# Mutating a minibinder against a DUF2508 domain-containing protein

The target is a bacterial DUF2508 domain-containing protein.

Target sequence: MKKRKTSVNYEEKYLLSELKSTRNALAAAYSNFDYALDPYLIDSSIYELNSVQKRYMFLLERAKESNVEIPAEML

Starting binder: SRDEAEARRFFRRVLRRYFEIVEAVRNGEISRAEAEEMLDDLAEEARRRARENPAVRPYIPVVRAMFALFRLINYLQ

Modelled complex:
Amino acid sequence: MKKRKTSVNYEEKYLLSELKSTRNALAAAYSNFDYALDPYLIDSSIYELNSVQKRYMFLLERAKESNVEIPAEML
Amino acid sequence: SRDEAEARRFFRRVLRRYFEIVEAVRNGEISRAEAEEMLDDLAEEARRRARENPAVRPYIPVVRAMFALFRLINYLQ
């Protein structure tokens, strides 16, 4: 059983969890783009792609600022 | 429309090329500097295509963010 209690630990776990979730969201956004045929859906999927990219950038910058070690599989 | 279909196909080529470059760096097949040069060329190509076909323009912010992500990820590694 794994237990972590420090405030630094909580921030690190949150960042790594969000990085993983956001990387997966990016892959899904690419898939949604491939699926979109309607002009409004295509436009929506482009904005979604960019939004997820920016969120991923934000989380990576936050992890860099906090000196969090990022596992390679999360990149 | 035909212009929208062409823009989508072009962007798919950009995505394929981007991931090939990323994988090549990860595998040690090319250097980070070589990859950045290739991505700069790809970004220039994307901007040229956006001038020729306005339907490409919505993809330009996505392409720019891809390259910014590339640089950030490599800095963190």

Every structure and every effect on binding described here comes from computation, not experiment.

## Trial 1: E4V, M66F, I73Y

In the starting binder, our first incumbent, Glu4 makes no steady target contact, Met66 grazes target Tyr30 and Gln53, and Ile73 rests on target Leu75. Would this variant bind more weakly or more strongly?

Far more weakly, by prediction, so it is dropped. Phe66 meets target Leu26 and Gln53, and Tyr73 reaches target Ile70, Ala72 and Leu75, while binder Leu69 loses target Gln53. The added bulk may shift helix 3.

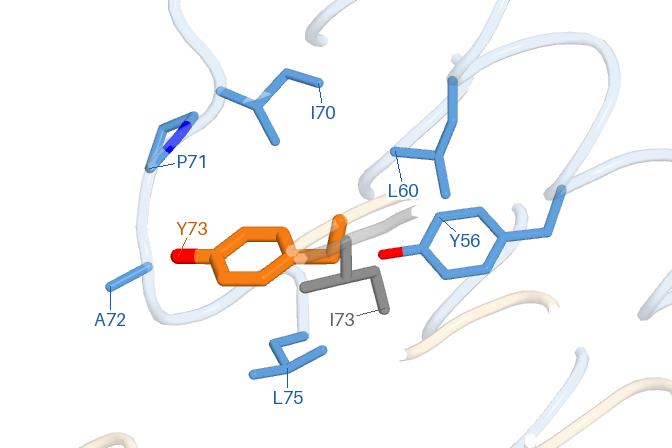
I73Y near target Ile70, Ala72 and Leu75, with the old side chain gray, the new one orange and target residues blue. Here and below, any dashes link polar atoms that lie close in one sampled model; the text follows the consensus of the predictions, so the two can differ.

## Trial 2: L72I

Binder Leu72, on helix 3, lies against target Leu60 and Glu61. Is the isoleucine variant at least as good as the incumbent?

Yes, it is predicted to match it, though a tie leaves the incumbent in place. Ile72 touches target Met57 and Leu60, apparently an even exchange of hydrophobic contact.

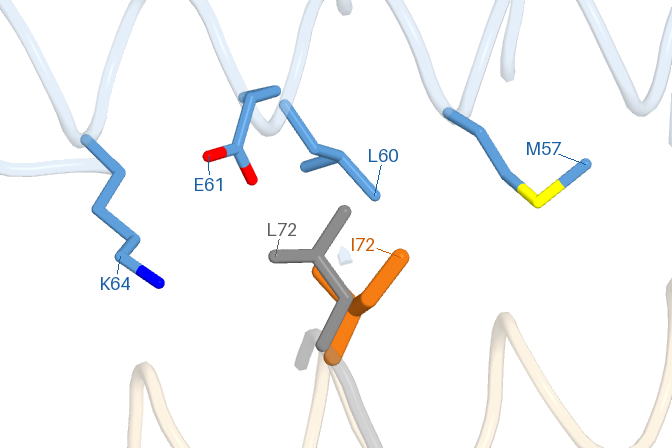
L72I beside target Met57, Leu60 and Glu61.

## Trial 3: R12Y, V62L, A65I

Binder Arg12, on helix 1, touches target Phe33 and forms a salt bridge with Asp34. On helix 3, Val62 contacts target Leu49, Asn50 and Gln53, and Ala65 meets that same glutamine. Are these mutations neutral for binding?

No, they are predicted to be very detrimental. Tyr12 touches only target Asp34, without polar bonds. Leu62 keeps valine's contacts and Ile65 adds target Lys54. Losing arginine is a plausible cause, though crowding could contribute.

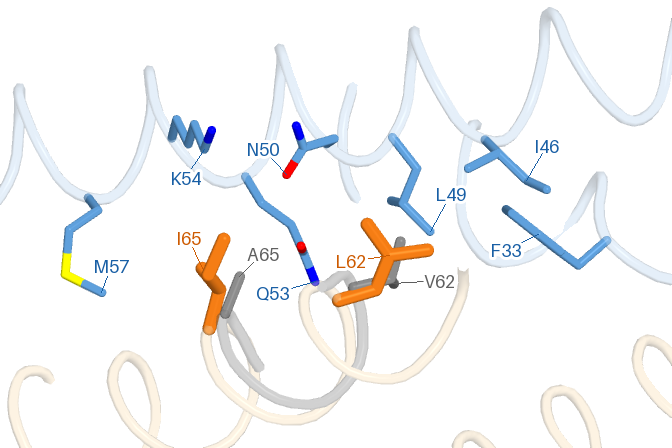
V62L and A65I near target Leu49, Asn50, Gln53 and Lys54.

## Trial 4: R12H

Besides its salt bridge, binder Arg12 hydrogen-bonds to the backbone of target Asp34. Would histidine weaken binding or strengthen it?

Weaken it, the prediction says. His12 still touches target Phe33 and hydrogen-bonds to Asp34, but the salt bridge and backbone bond are gone. A shorter, mostly uncharged side chain probably cannot reproduce arginine's reach and bonding.

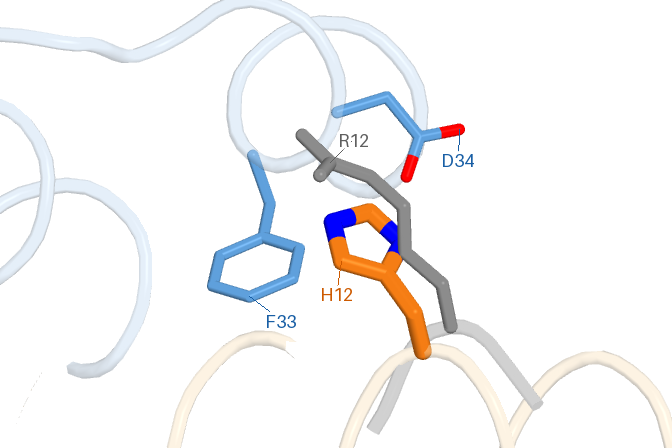
R12H beside target Phe33 and Asp34.

## Trial 5: L15V, L69M, L72F

Binder Leu15 touches target Tyr30, Leu69 nestles among target Gln53, Tyr56 and Met57, and Leu72 meets target Leu60 and Glu61. Does this variant clear the incumbent's bar?

No, its predicted binding falls short. Val15 keeps its contact, Met69 adds target Leu26, and Phe72 adds target Met57 and Lys64. However, binder Ala68 and Leu76 lose target Met57 and Leu60, respectively, so the gains may come at their neighbors' expense.

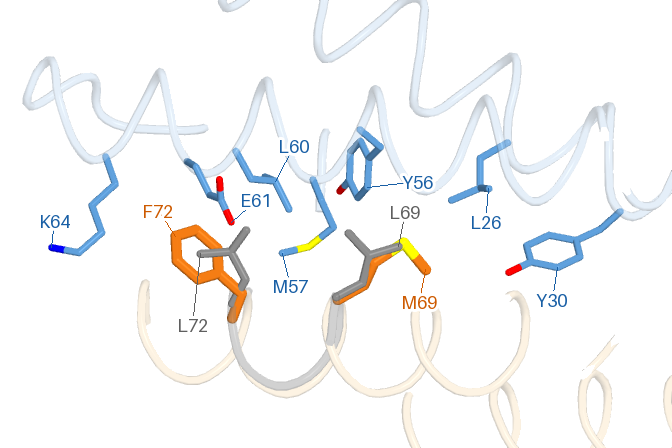
L69M and L72F near target Leu26, Tyr56, Met57 and Leu60.

## Trial 6: A65Q, L69Y, L72Y

Binder Ala65, Leu69 and Leu72 line one face of helix 3, following the target from Gln53 to Glu61. Is enlarging them a neutral change?

No, it is computed to be highly detrimental. The binder cannot be placed reliably, so new contacts are unknown. The tyrosines may be too bulky and polar for this surface.

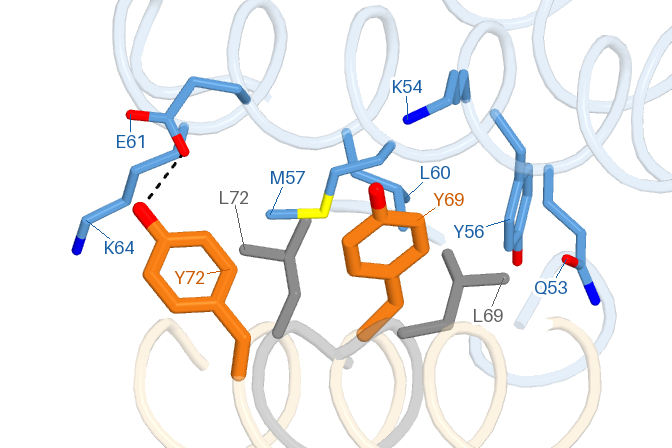
L69Y and L72Y with target Gln53, Tyr56, Met57 and Leu60.

## Trial 7: L69D, L72F, L76E

Binder Leu69 and Leu72 cover the target's patch around Met57 and Leu60, and Leu76 meets target Leu60 and Lys64. Would this variant bind more weakly or more strongly?

Much more weakly, by prediction, and no trustworthy bound arrangement emerges. Burying acidic side chains against a hydrophobic patch is costly, which is a likely explanation.

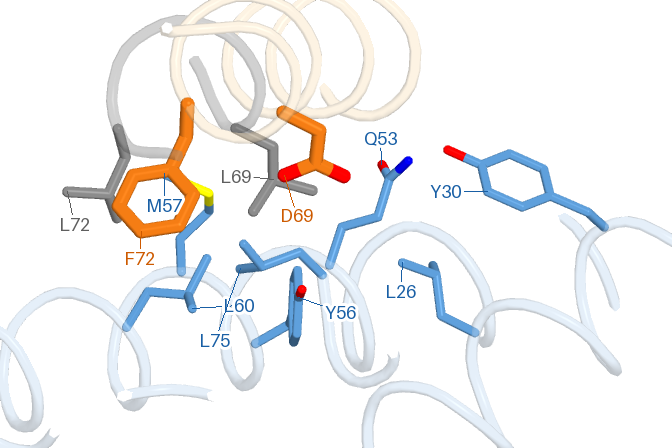
L69D and L72F with target Tyr56, Met57 and Leu60.

## Trial 8: M66F

Binder Met66 only brushes target Tyr30 and Gln53. Does phenylalanine alone keep up with the incumbent?

Yes, it ties in predicted binding, and is not adopted. Phe66 settles against target Leu26, Leu49 and Gln53, while binder Val62 loses contacts, perhaps cancelling the gain. The first trial's loss therefore seems to require E4V or I73Y.

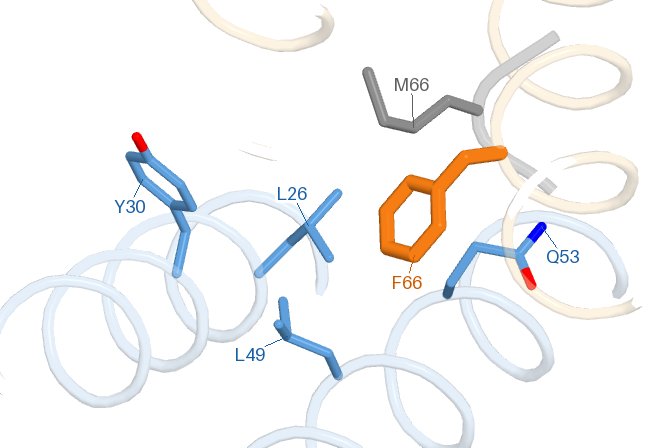
M66F among target Leu26, Tyr30, Leu49 and Gln53.

## Trial 9: R12K, L72F, L76Y

Binder Arg12 bonds to target Asp34, while Leu72 and Leu76 share target Leu60. Is this combination neutral?

No, the predicted harm is large. Lys12 touches target Phe33 and Asp34 without polar bonds, Phe72 spreads onto target Met57 and Lys64, and Tyr76 trades target Leu60 for Ile70. Positive charge alone may not replace arginine, although the aromatic residues could share the blame.

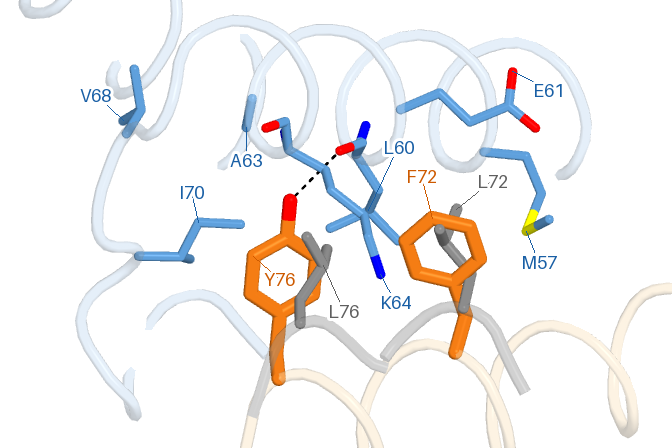
L76Y and L72F near target Met57, Leu60, Lys64 and Ile70.

## Trial 10: E4L, F11D, L69F

Binder Glu4 has no lasting target contact, Phe11 lies against target Phe33 and Leu49, and Leu69 against target Gln53, Tyr56 and Met57. Is this variant at least the incumbent's equal?

No, it is predicted to fall far short, and its position on the target is uncertain. Putting a charge in place of Phe11's hydrophobic ring is a likely culprit, but is not tested alone.

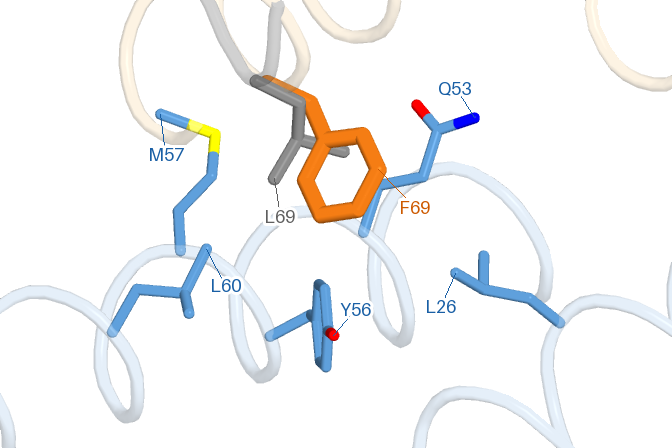
L69F with target Gln53, Tyr56 and Met57.

## Trial 11: P58K

Binder Pro58, early in helix 3, just skims target Ile46. Is lysine here neutral for binding?

No, it is predicted to be beneficial, and P58K joins the incumbent. Lys58 forms a salt bridge with target Asp43 and leans on Ile46. Its long, positive side chain probably helps by reaching an acid that proline leaves unpaired.

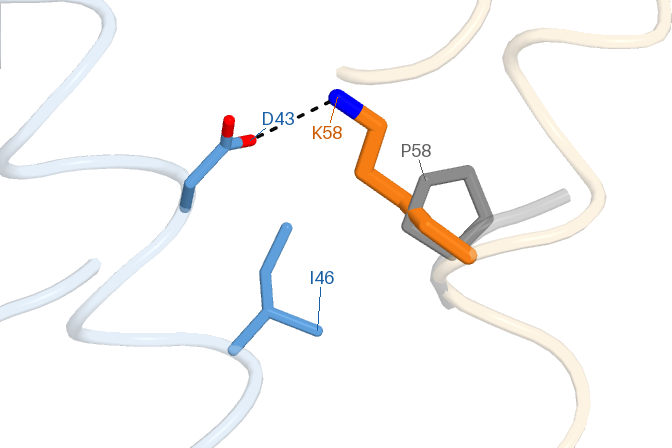
P58K beside target Asp43 and Ile46.

## Trial 12: F19Y, A65G, I73L

Binder Phe19, Ala65 and Ile73 touch target Tyr30, Gln53 and Leu75, respectively. Would this variant bind more weakly or more strongly than the new incumbent?

More weakly, as modelled. Tyr19 keeps its partner and Leu73 touches target Tyr56, Leu60, Met74 and Leu75, but Gly65 hardly reaches target Gln53. Glycine may also loosen the helix, outweighing the added contact.

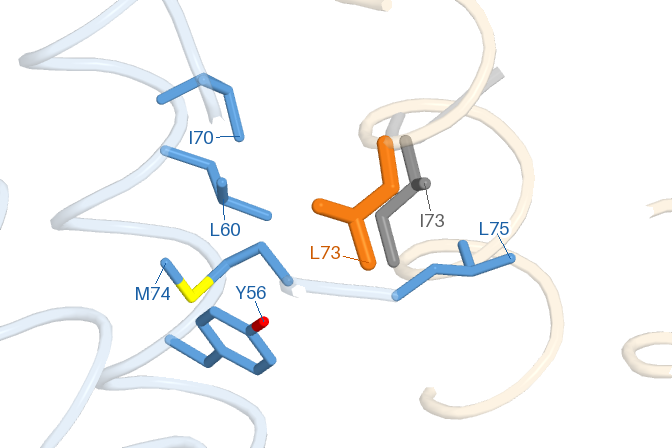
I73L among target Tyr56, Leu60, Met74 and Leu75.

## Trial 13: R8I, A65N, Y75S

Binder Arg8, on helix 1, touches target Phe33 and Ile42 and hydrogen-bonds to the target backbone at Phe33, Asp34 and Ala36. Ala65 meets target Gln53, and Tyr75 lies against target Lys64. Does this variant clear the incumbent's bar?

Yes, it surpasses it in predicted binding, and all three mutations are carried forward. Ile8 retains target Ile42, while binder Arg12 takes over the backbone bonds to target Phe33 and Ala36. Asn65 hydrogen-bonds to target Asn50 and Gln53 and touches Met57, and Ser75 hydrogen-bonds to target Lys64. Better polar pairing may explain the gain, but no single mutation can be credited.

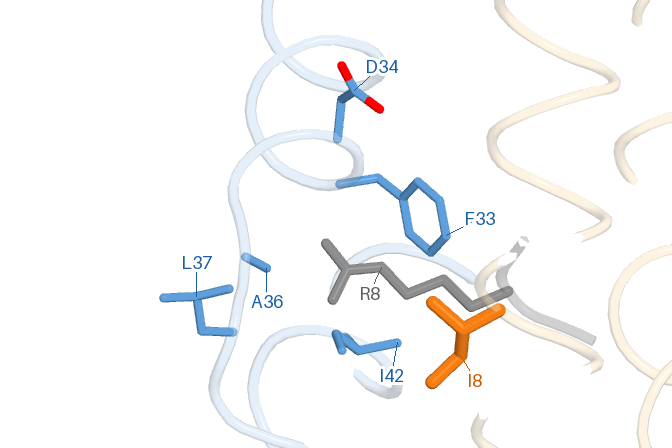
R8I near target Phe33, Asp34, Ala36 and Ile42.

## Trial 14: R47E

Binder Arg47, on helix 2, has no steady contact with the target. Is reversing its charge neutral?

Yes, by prediction, and the incumbent stays. Glu47 does not engage the target either, presumably the reason its charge matters little.

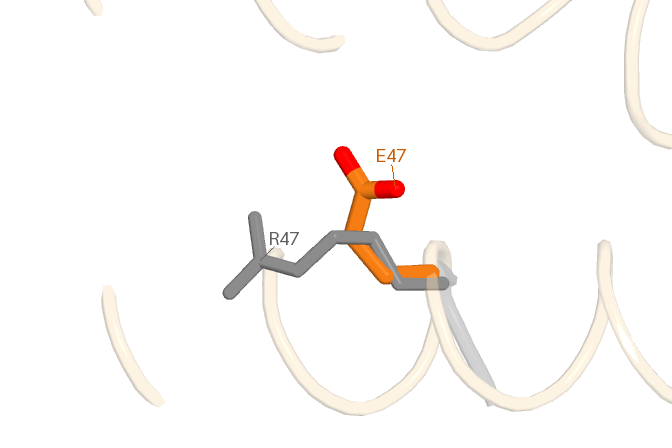
R47E, with no target residue near enough to draw.

## Trial 15: F10Y

Binder Phe10 sits on helix 1 without consistently touching the target. Would tyrosine weaken binding or strengthen it?

Probably neither: the predictions are roughly equal, and Phe10 stays. The added hydroxyl finds no steady partner on the target.

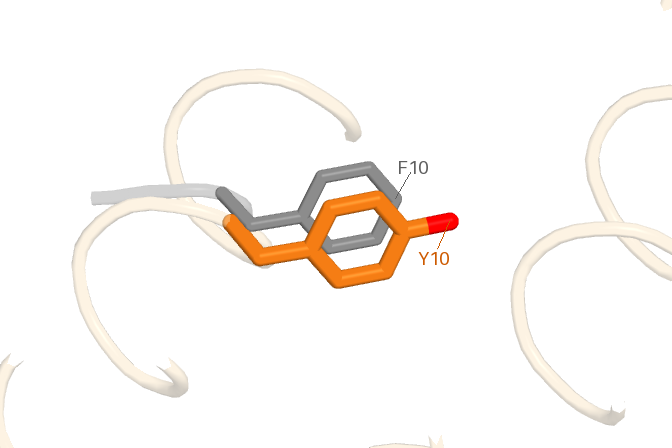
F10Y, with no target residue within drawing range.

## Trial 16: N65P

Binder Asn65 hydrogen-bonds to target Asn50 and Gln53 and touches Met57. Is the proline variant at least as good?

No, it is expected to fall short. Pro65 merely touches target Gln53. It lacks asparagine's hydrogen bonds and, having no backbone NH, may also distort helix 3.

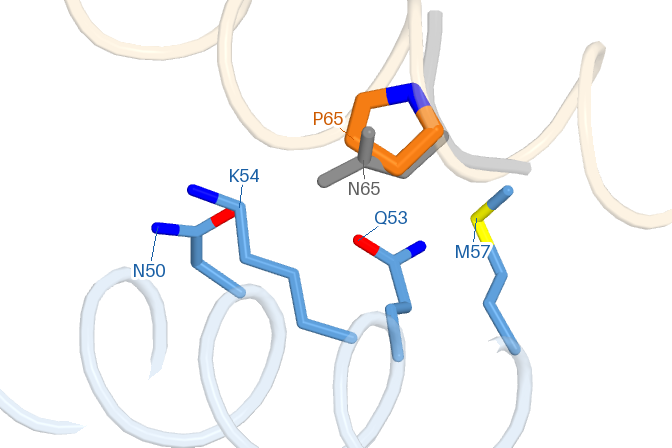
N65P near target Asn50, Gln53 and Met57.

## Trial 17: R16D, E23A, V62A

Binder Arg16 and Glu23 lack steady target contacts. Val62 rests on target Leu49 and Asn50, and its backbone bonds to target Gln53. Are these mutations neutral together?

Yes, as computed, and none is kept. Ala62 gives up that packing but bonds through its backbone to target Asn50 and Gln53. Binder Arg12 loses its salt bridge, Asn65 loses its bond to target Asn50, and binder Arg26 approaches the like-charged target Arg23. The contacts do not explain the tie.

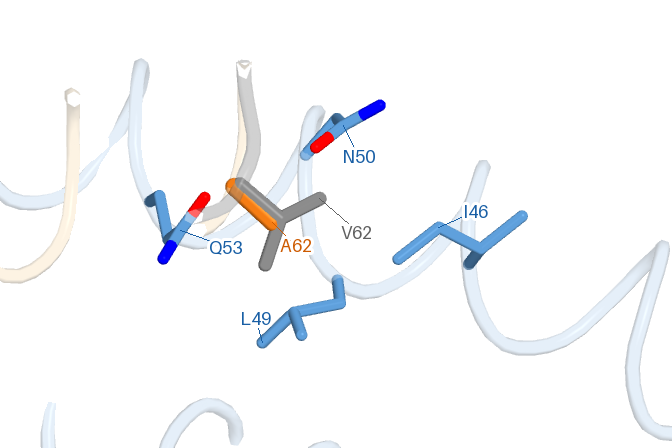
V62A near target Leu49, Asn50 and Gln53.

## Trial 18: F11L, R12K, K58Y

Binder Phe11 and Arg12 touch target Phe33, while Arg12 and Lys58 form salt bridges with target Asp34 and Asp43, respectively. Would this variant bind more weakly or more strongly?

More weakly, the prediction suggests. Leu11 keeps target Phe33, Lys12 bonds to the target backbone at Asp34 and Ala36, and Tyr58 hydrogen-bonds to target Asp43 and touches Ile46. Both original salt bridges vanish, though binder Arg16 now pairs with target Asp34, and binder Tyr59 loses target Phe33. Poorer charge pairing and aromatic packing may both contribute.

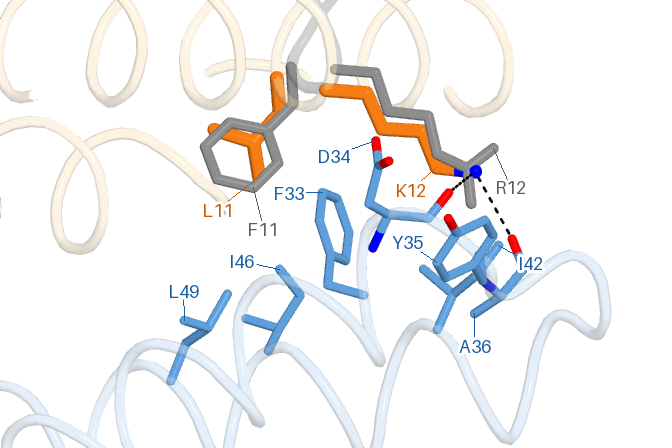
R12K and F11L near target Phe33, Asp34 and Ala36.

## Trial 19: V62A

Binder Val62 lies against target Leu49 and Asn50. Does alanine alone meet the incumbent's standard?

Yes, predicted binding matches, so Val62 remains. Ala62's backbone again bonds to target Asn50 and Gln53, while binder Arg12's salt bridge and Asn65's bond to target Asn50 lapse. Neither those bonds nor valine's packing appears indispensable.

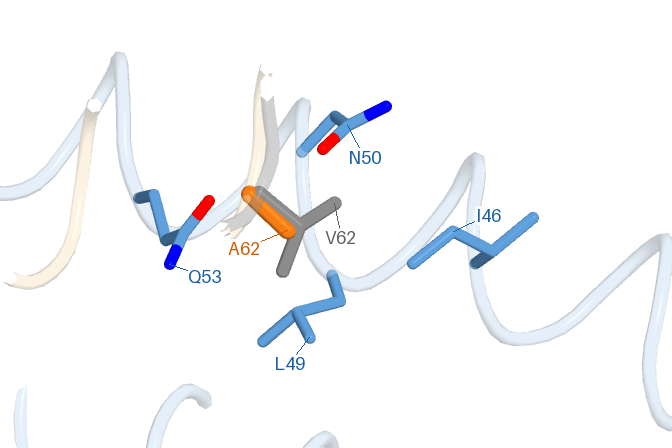
V62A with target Ile46, Leu49, Asn50 and Gln53.

## The final design: R8I, P58K, A65N, Y75S

The best design overall comes from trial 13 and is predicted to bind better than the start, with a confidently modelled interface.

Final sequence: SRDEAEAIRFFRRVLRRYFEIVEAVRNGEISRAEAEEMLDDLAEEARRRARENPAVRKYIPVVRNMFALFRLINSLQ

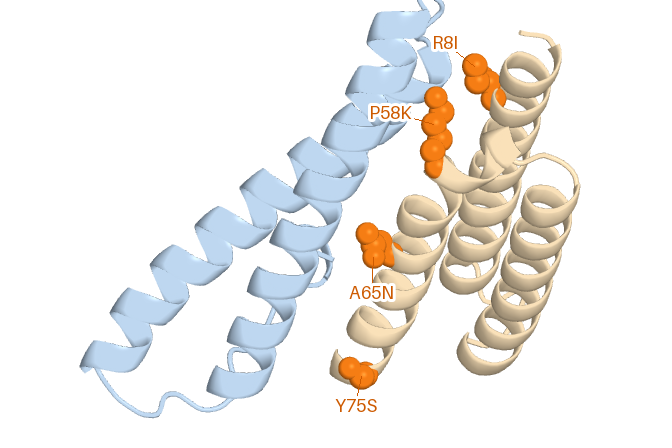
The final complex, with the target pale blue, the binder pale orange and side chains that differ from the start as orange spheres.

## What does this target want from a binder?

The predictions favor hydrophobic faces on helices 1 and 3. Binder Phe11, Leu15, Phe19 and Tyr59 cover target Tyr30, Phe33 and Ile46, while aliphatic side chains at 69, 72, 73 and 76 cover target Tyr56, Met57, Leu60 and Leu75.

Around these, they favor arginine at binder position 12 for the target's Asp34 region and lysine at 58 for target Asp43. Binder Ile8, Asn65 and Ser75 are favored as a set. Alanine at 62, phenylalanine at 66 and isoleucine at 72 are each tolerated.

They argue against replacing binder Arg12 or putting proline at 65. On evidence from combined mutations only, they also disfavor acids at 11, 69 and 76, and aromatic rings at 69, 72, 73 and 76. Added contact alone does not reliably improve predicted binding.